# Mutating a nanobody against ribosomal protein L14e

The target, archaeal 50S ribosomal protein L14e: MVVERGRVCTKLLGREAGNICAITERVDKNFAMVVGPNVRKRRCNITHLELHDTKLELPDEASDDDFINELTKMIQ

The starting nanobody: EVQLVESGGGLVQAGGSLRLSCVASGIISKSKSQAWYRQPPGNERDWVATIFRSPPFYADSVKGRFTVSRDNAKNTLYLQMNSLEPEDTATYYCWDEVHKIWGQGTLVTVSS

Predicted complex (target, then binder):
């Protein structure tokens, strides 16, 4: 799986572990920004993410709320 | 409304197995993201496993020993626990990420 904008993931560590999120941008080789319905927007170490083979298809200008809304639909 | 009711907990010897169930009652949930957590005595609640789509994801401490499955016809989430260790002693909870609700828990005690 590719670490890229729109990649659906699950957090593996921390207080929000177990919750679904998506990568909004890759920060560098070690970190990505993530957001989800039960995951606050923040920088996350890529090794603390389980990458799914699902990718959200959102336009480049999509907001964090757009990501959250699409993820919410996906888990319903 | 949706309620989550865990069952199947009990006392088991180390190395033994248990199967936990989590039944969604009330209106049938369409949730695709459900999880198991556990709270060891005197400690915070820890994530155990999540099923979103297949396959499920597991915390490192339970990989290879625990298996999550779901029976949508019965609105039931299962946790099969094998090779149990005393460190697995905890109250086990199910979590529905869509409705943001917890079950009431089922106690698992693993004796040495």
């Amino acid at each position: 799986m590719v670490v890229e904008r729109g990649r659906v993931c699950t957090k593996l560590l921390g207080r929000e572990a177990g919750n679904i999120c998506a990568i909004t941008e890759r920060v560098d080789k070690n970190f990505a920004m993530v957001v989800g319905p039960n995951v606050r927007k923040r920088r996350c170490n890529i090794t603390h993410l389980e990458l799914h083979d699902t990718k959200l298809e959102l336009p480049d200008e999509a907001s964090d709320d757009d990501f959250i809304n699409e993820l919410t639909k996906m888990i319903q | 409304e949706v309620q989550l009711v865990e069952s199947g907990g009990g006392l088991v010897q180390a190395g033994g197995s248990l199967r936990l169930s989590c039944v969604a009652s009330g209106i049938i949930s369409k949730s695709k993201s459900q999880a198991w957590y556990r709270q060891p005595p005197g400690n915070e609640r820890d994530w155990v496993a999540t099923i979103f789509r297949s396959p499920p994801f597991y915390a490192d401490s339970v990989k290879g020993r625990f298996t999550v499955s779901r029976d949508n016809a019965k609105n039931t989430l299962y946790l099969q626990m094998n090779s149990l260790e005393p460190e697995d002693t905890a109250t086990y909870y199910c979590w529905d990420e869509v409705h943001k609700i917890w079950g009431q828990g089922t106690l698992v005690t693993v004796s040495s």

Numbering runs sequentially along each chain, without an antibody scheme. Residues belong to the binder unless marked as the target's.

The site includes target strand residues T10, G18, N19, I20 and E50, loop residues such as N38 and H52, and a helix end around I75. All three of the nanobody's binding loops, CDR1 to CDR3, meet that isoleucine, while framework residues Y37 and W47 lie against target A17.

All structures and mutation effects here are inferred from computer predictions, not measured. Each trial modifies the working design, meaning the best so far.

## Trial 1: T50→V and E97→D

In CDR2, T50 hydrogen-bonds to the backbone of target G18. In CDR3, E97 lies against target N19, I20, N38 and I75, hydrogen-bonding to N38 and the I20 backbone. With these mutations, predicted binding appears greatly diminished.

The variant has no reliable bound structure and is dropped. Valine lacks threonine's hydroxyl and aspartate is shorter than glutamate, so either could break hydrogen bonds.

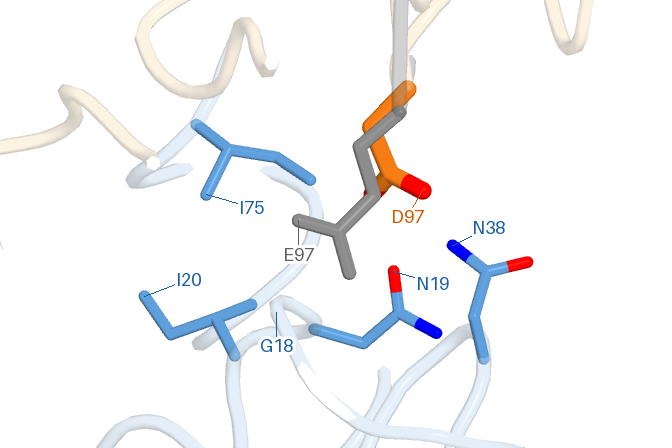
E97→D overlaid on the earlier pose, with the old side chain gray, the new one orange, and target residues including I20 and N38 blue. In every panel, a dashed line is a polar contact in that particular model; the text counts only contacts that most of the models share.

## Trial 2: W95→R and E97→V

W95 in CDR3 hydrogen-bonds to target N19, which E97 also touches. The bottom line on this pair is much poorer predicted binding.

The model cannot place the binder with confidence, and neither mutation stays. Valine cannot make glutamate's side-chain hydrogen bonds, though exchanging an aromatic ring for a positive charge may also hurt.

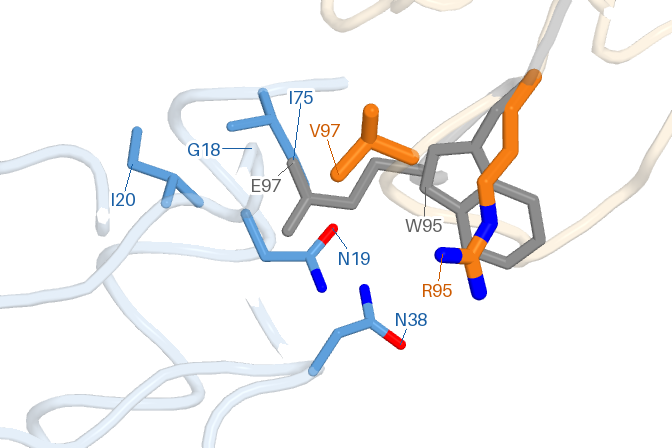
W95→R and E97→V overlaid on the earlier pose, near target N19, I20 and N38.

## Trial 3: K32→L and V98→F

K32 in CDR1 and V98 in CDR3 both rest against target I75 and Q76, and K32 shares a backbone-to-backbone hydrogen bond with that isoleucine. The computed effect of this pair is favorable for binding.

L32 keeps the bond and the packing against target I75 but leaves Q76. F98 retains valine's partners and adds target T72, while F57 gains target L12. Better nonpolar coverage of the helix end may explain the gain, though the credit cannot be divided. Both mutations enter the working design.

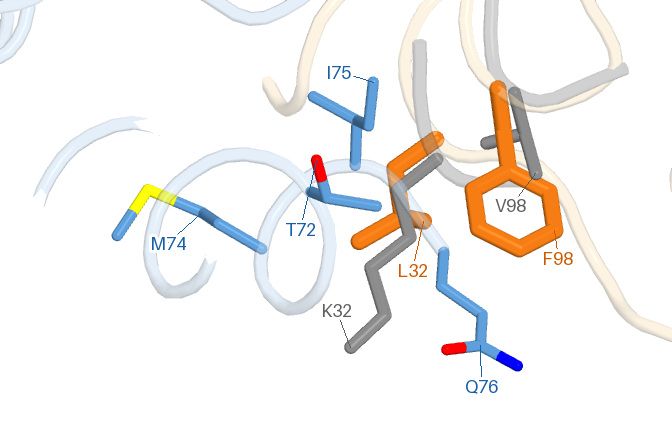
K32→L and V98→F beside target T72, I75 and Q76.

## Trial 4: R53→P and P55→T

In CDR2, R53 hydrogen-bonds to target T54, while P55 has no persistent partner on the target. Per the model, the pair probably enhances recognition greatly.

Neither new residue makes a lasting target contact. Elsewhere, L32 gains packing with target Q76 and E97 with target N38, while F57 loses target T10 and L12. Proline restricts the backbone, so relocating it may favor a loop shape that fits better. Both mutations carry forward.

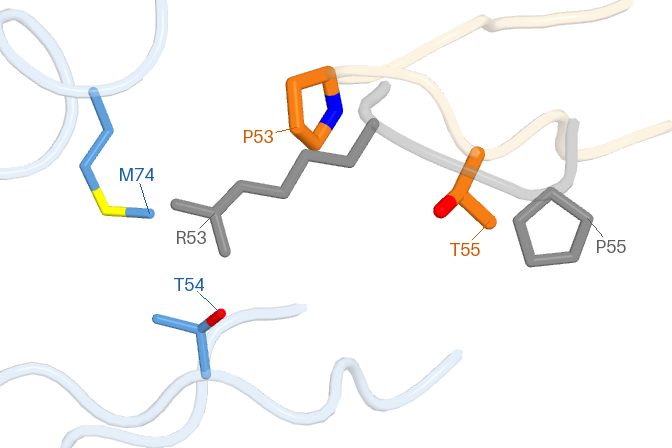
R53→P and P55→T with target T54 and M74.

## Trial 5: L32→Y and K100→R

L32 sits against target I75 and Q76. K100 in CDR3 hydrogen-bonds to target N38 and the P37 backbone. The binder bearing both mutations is predicted to stick far worse than the working design.

No dependable pose emerges, and the pair is discarded. Arginine preserves lysine's charge, so crowding by the bulky tyrosine is a plausible but unproven cause.

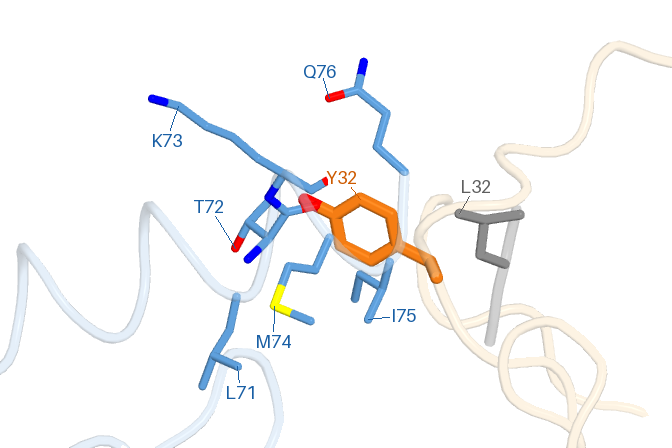
L32→Y overlaid on the earlier pose, beside target L71 through Q76.

## Trial 6: S31→Y and F98→Q

S31 in CDR1 only grazes target I75 and Q76, whereas F98 covers both and target T72. Modelled binding strength for this variant seems far lower than for the working design.

Its placement is uncertain, and it is set aside. Glutamine gives up the aromatic surface, and tyrosine may not fit where serine does.

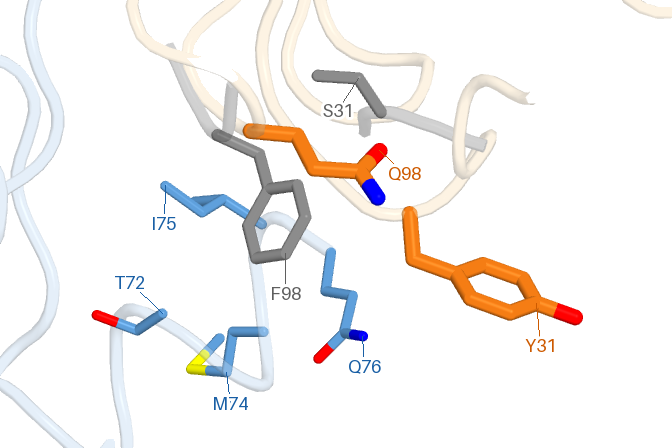
S31→Y and F98→Q overlaid on the earlier pose, near target T72, I75 and Q76.

## Trial 7: P53→L

P53 makes no consistent contact with the target. With leucine in its place, predicted binding appears sharply diminished.

L53 brushes target T54 and M74, F52 gains target V8, and L32 loses target Q76. This single mutation shows that a residue can matter without steadily touching the target, here probably by shaping CDR2. Proline stays.

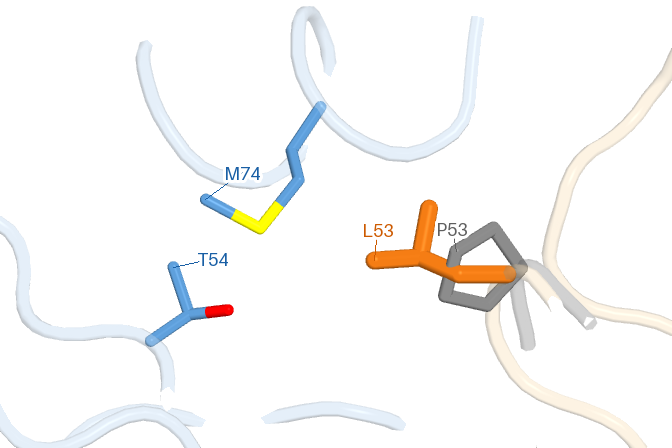
P53→L with target T54 and M74.

## Trial 8: F57→V

F57 in CDR2 leans on target E50 and H52. The bottom line on valine here is improved predicted binding.

V57 keeps target E50, leaves H52 and picks up T10. A compact side chain may suit this rather polar strand surface better than a large ring. V57 joins the working design.

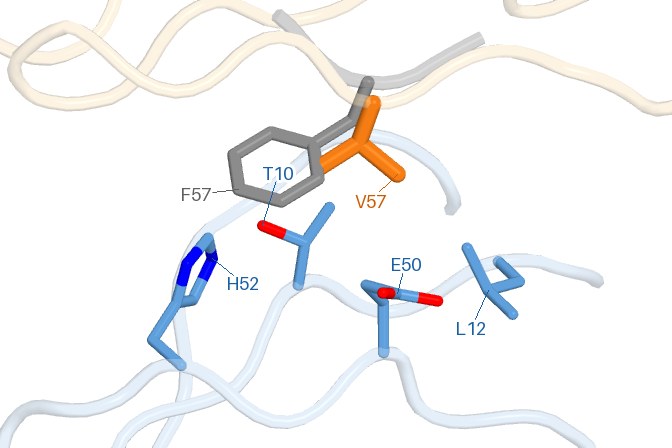
F57→V among target T10, L12, E50 and H52.

## Trial 9: E97→M and F98→T

E97 links target I20 and N38 through hydrogen bonds, and F98 lies on the target's helix end. The computed effect of these mutations is strongly unfavorable for binding.

M97 still touches target N19 and I20, but its only hydrogen bond runs from its backbone to target N38. T98 bonds to the backbone of target I75 but loses T72. Positions 32, 97 and 98 all stop packing against target I75, so both polar and nonpolar losses probably contribute. Neither mutation is kept.

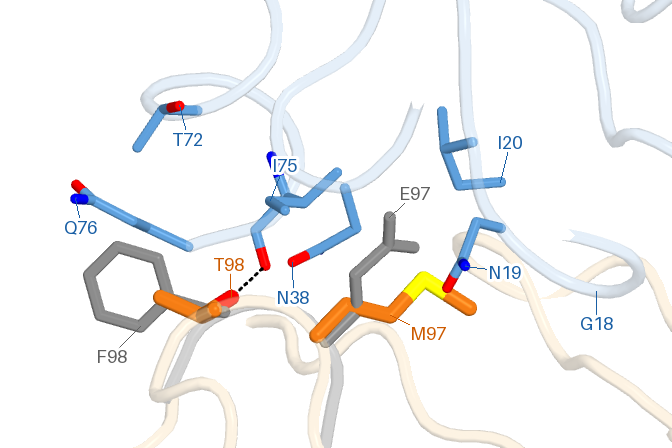
E97→M and F98→T with target I20, N38, T72 and I75.

## Trial 10: L32→V and E97→N

L32 makes a backbone hydrogen bond with target I75, while E97 spans from that residue to target N38. Per the model, the pair probably impairs recognition severely.

There is no trustworthy pose to inspect. Both side chains become shorter and may fail to reach their partners. The working design stands.

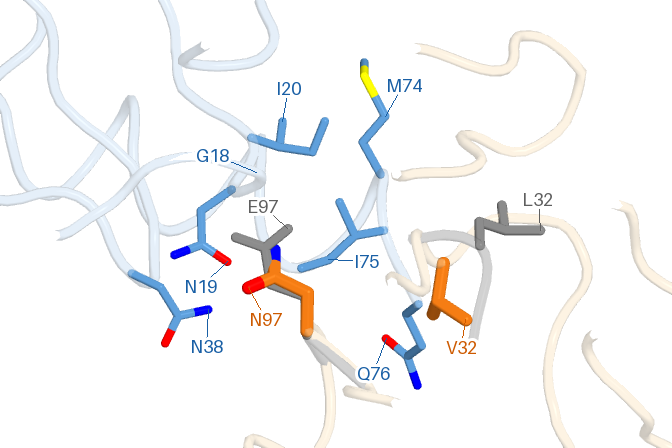
L32→V and E97→N overlaid on the earlier pose, near target I20, N38 and I75.

## Trial 11: V57→D and F98→E

V57 touches target T10 and E50, and F98 touches target T72, I75 and Q76. The binder bearing both acidic replacements is expected to stick far worse than the working design.

The model settles on no convincing arrangement, and the pair is dropped. D57 may be repelled by target E50, while E98 would put a charge against the target's nonpolar I75.

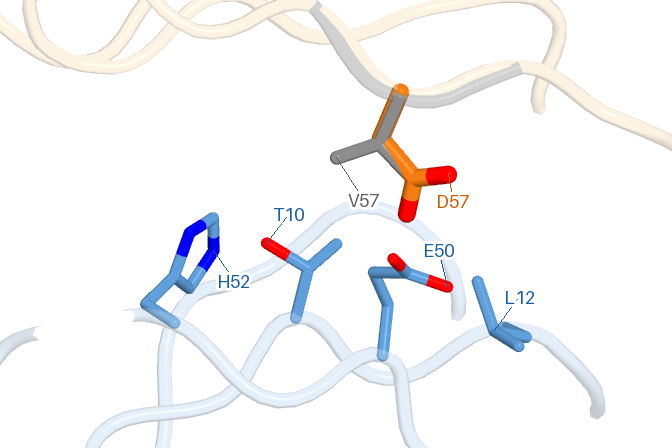
V57→D overlaid on the earlier pose, near target T10, E50 and H52.

## Trial 12: L32→I and E97→Q

L32 contacts target I75 and Q76, and E97 bonds to target I20 and N38. Predicted binding strength for this variant seems lower than for the working design.

I32 loses steady contact with the target, perhaps because branching near the backbone fits poorly here. Q97 keeps its bond to the target I20 backbone and its own backbone bond to target N38, but loses the side-chain bond to N38 and packing against target N38 and I75. Either mutation could be responsible, and neither stays.

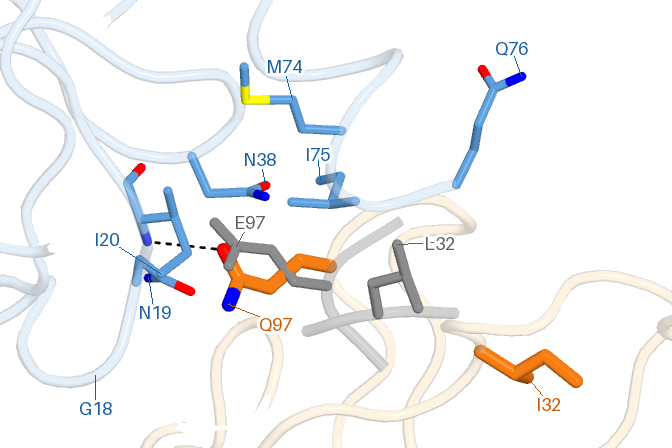
L32→I and E97→Q with target I20, N38, I75 and Q76.

## Trial 13: E97→L and F98→S

E97 and F98 both meet target I75, with E97 also bonding to target I20 and N38. In the presence of these mutations, modelled binding appears greatly diminished.

The complex is too uncertain to read contacts from. Leucine has no polar tip and serine offers little packing surface, so both neighbors plausibly lose their roles. The pair is rejected.

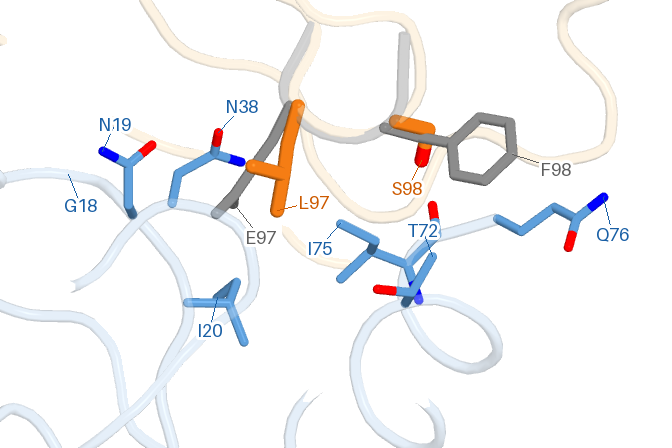
E97→L and F98→S overlaid on the earlier pose, near target I20, N38, T72 and I75.

## Trial 14: S33→A and F98→L

S33 in CDR1 rests on target I75, and F98 on target T72, I75 and Q76. The bottom line on this pair is poorer predicted binding.

A33 preserves serine's contact, while L98 holds target I75 and Q76 but misses T72. Leucine's shorter reach is a likely cause, although the missing serine hydroxyl may matter too. The working design is unchanged.

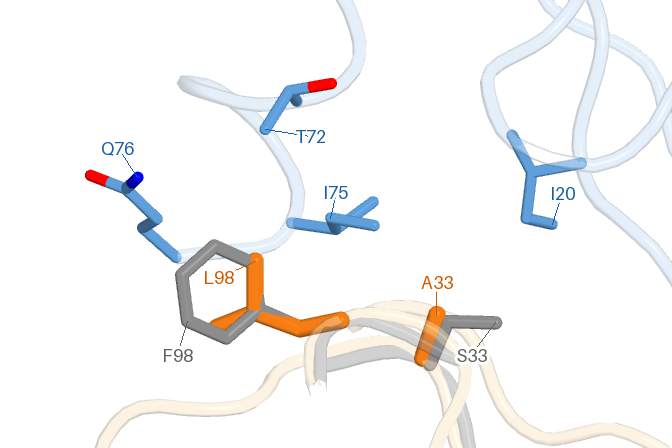
S33→A and F98→L with target I20, T72, I75 and Q76.

## Trial 15: F52→L and E97→Q

F52 in CDR2 nestles among target I20, H52, M74 and I75, and E97 touches both of those isoleucines. The computed effect of the pair is strongly unfavorable for binding.

L52 retains only target H52. Q97 loses packing with target I20 and the side-chain bond to target N38. The drop exceeds that in trial 12, which also contains Q97, suggesting that the ring of F52 fills an important hydrophobic patch. Neither mutation carries forward.

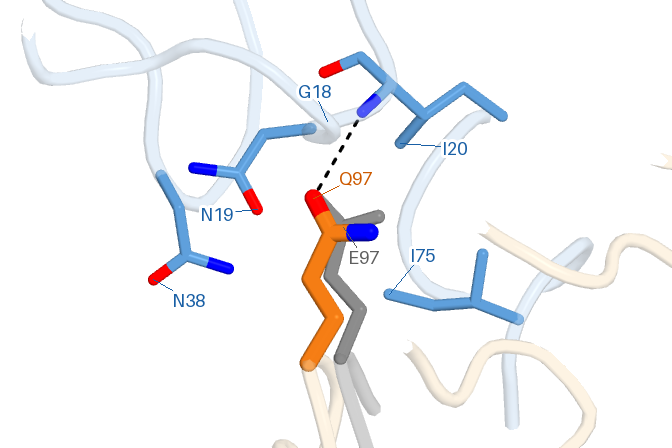
E97→Q with target N19, I20, N38 and I75.

## Trial 16: V57→S and K100→R

V57 lies against target T10 and E50, while K100 bonds to target P37 and N38. Per the model, the pair probably leaves recognition about the same.

S57 touches target T10 and hydrogen-bonds to E50. R100 keeps lysine's bonds and adds packing against target N38, and S31 gains a bond to the target I75 backbone. Extra contacts thus need not improve a prediction. The apparent tolerance of R100 also points toward Y32 as the problem in trial 5. The working design keeps V57 and K100.

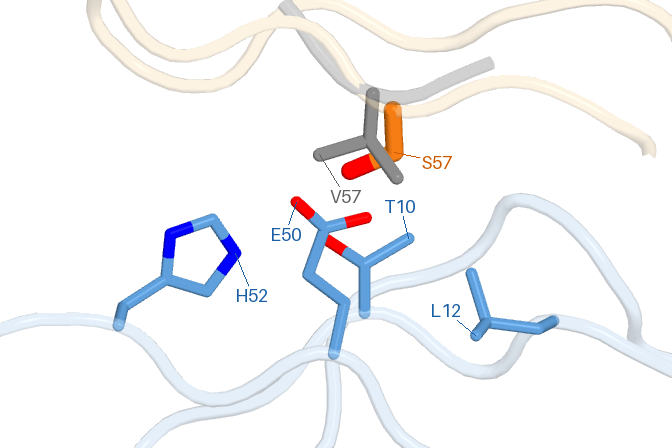
V57→S with target T10, L12, E50 and H52.

## Trial 17: E97→Q and F98→L

E97 hydrogen-bonds to target I20 and N38, while F98 reaches target T72, I75 and Q76. The binder bearing both mutations is predicted to stick worse than the working design.

Here Q97 preserves glutamate's hydrogen bonds but loses packing with target I20. L98 again misses target T72, and F52 gains target V8. The lost ring, the lost charge or both may account for the decline. The pair is not adopted.

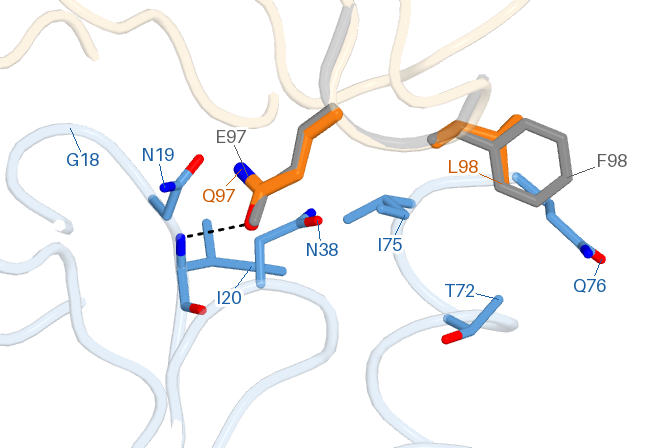
E97→Q and F98→L with target I20, N38, T72 and I75.

## The resulting design

The best design combines K32→L, R53→P, P55→T, F57→V and V98→F. Its interface is confidently modelled, and its predicted binding is far better than that of the start.

Its sequence: EVQLVESGGGLVQAGGSLRLSCVASGIISKSLSQAWYRQPPGNERDWVATIFPSTPVYADSVKGRFTVSRDNAKNTLYLQMNSLEPEDTATYYCWDEFHKIWGQGTLVTVSS

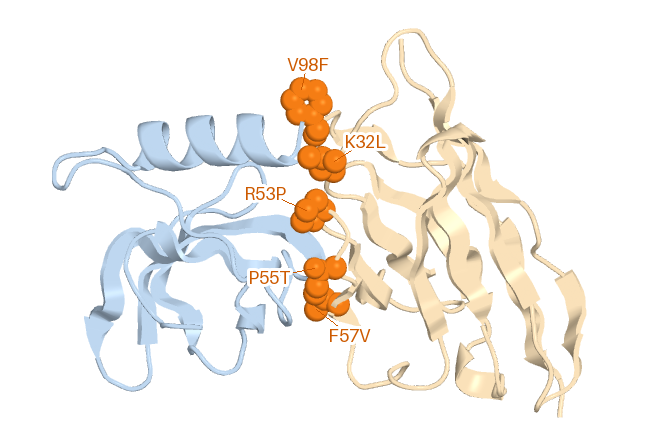
The whole complex, with the target pale blue, the binder pale orange and the mutated side chains as orange spheres.

## What this target wants from a binder

The predictions favor nonpolar side chains around target I75: leucine at binder position 32 and phenylalanines at 52 and 98. Beside them they favor glutamate at 97, hydrogen-bonding to target N38 and the I20 backbone. Every variant replacing E97 fares worse, though each also carries a second mutation.

In CDR2, the model prefers proline at 53, alongside T55, probably for loop shape. Position 57 suits a small, uncharged residue, and 100 a positive hydrogen-bond donor: valine with lysine and serine with arginine perform alike. Y37, W47, T50 and W95 maintain contacts along target A17 to N19, but their individual contributions are untested.

The predictions argue against leucine at 53 and a large ring at 57. On the less direct evidence of paired mutations, they also discourage tyrosine or beta-branched residues at 32, an acid facing target E50, and giving up either aromatic ring at binder positions 52 and 98.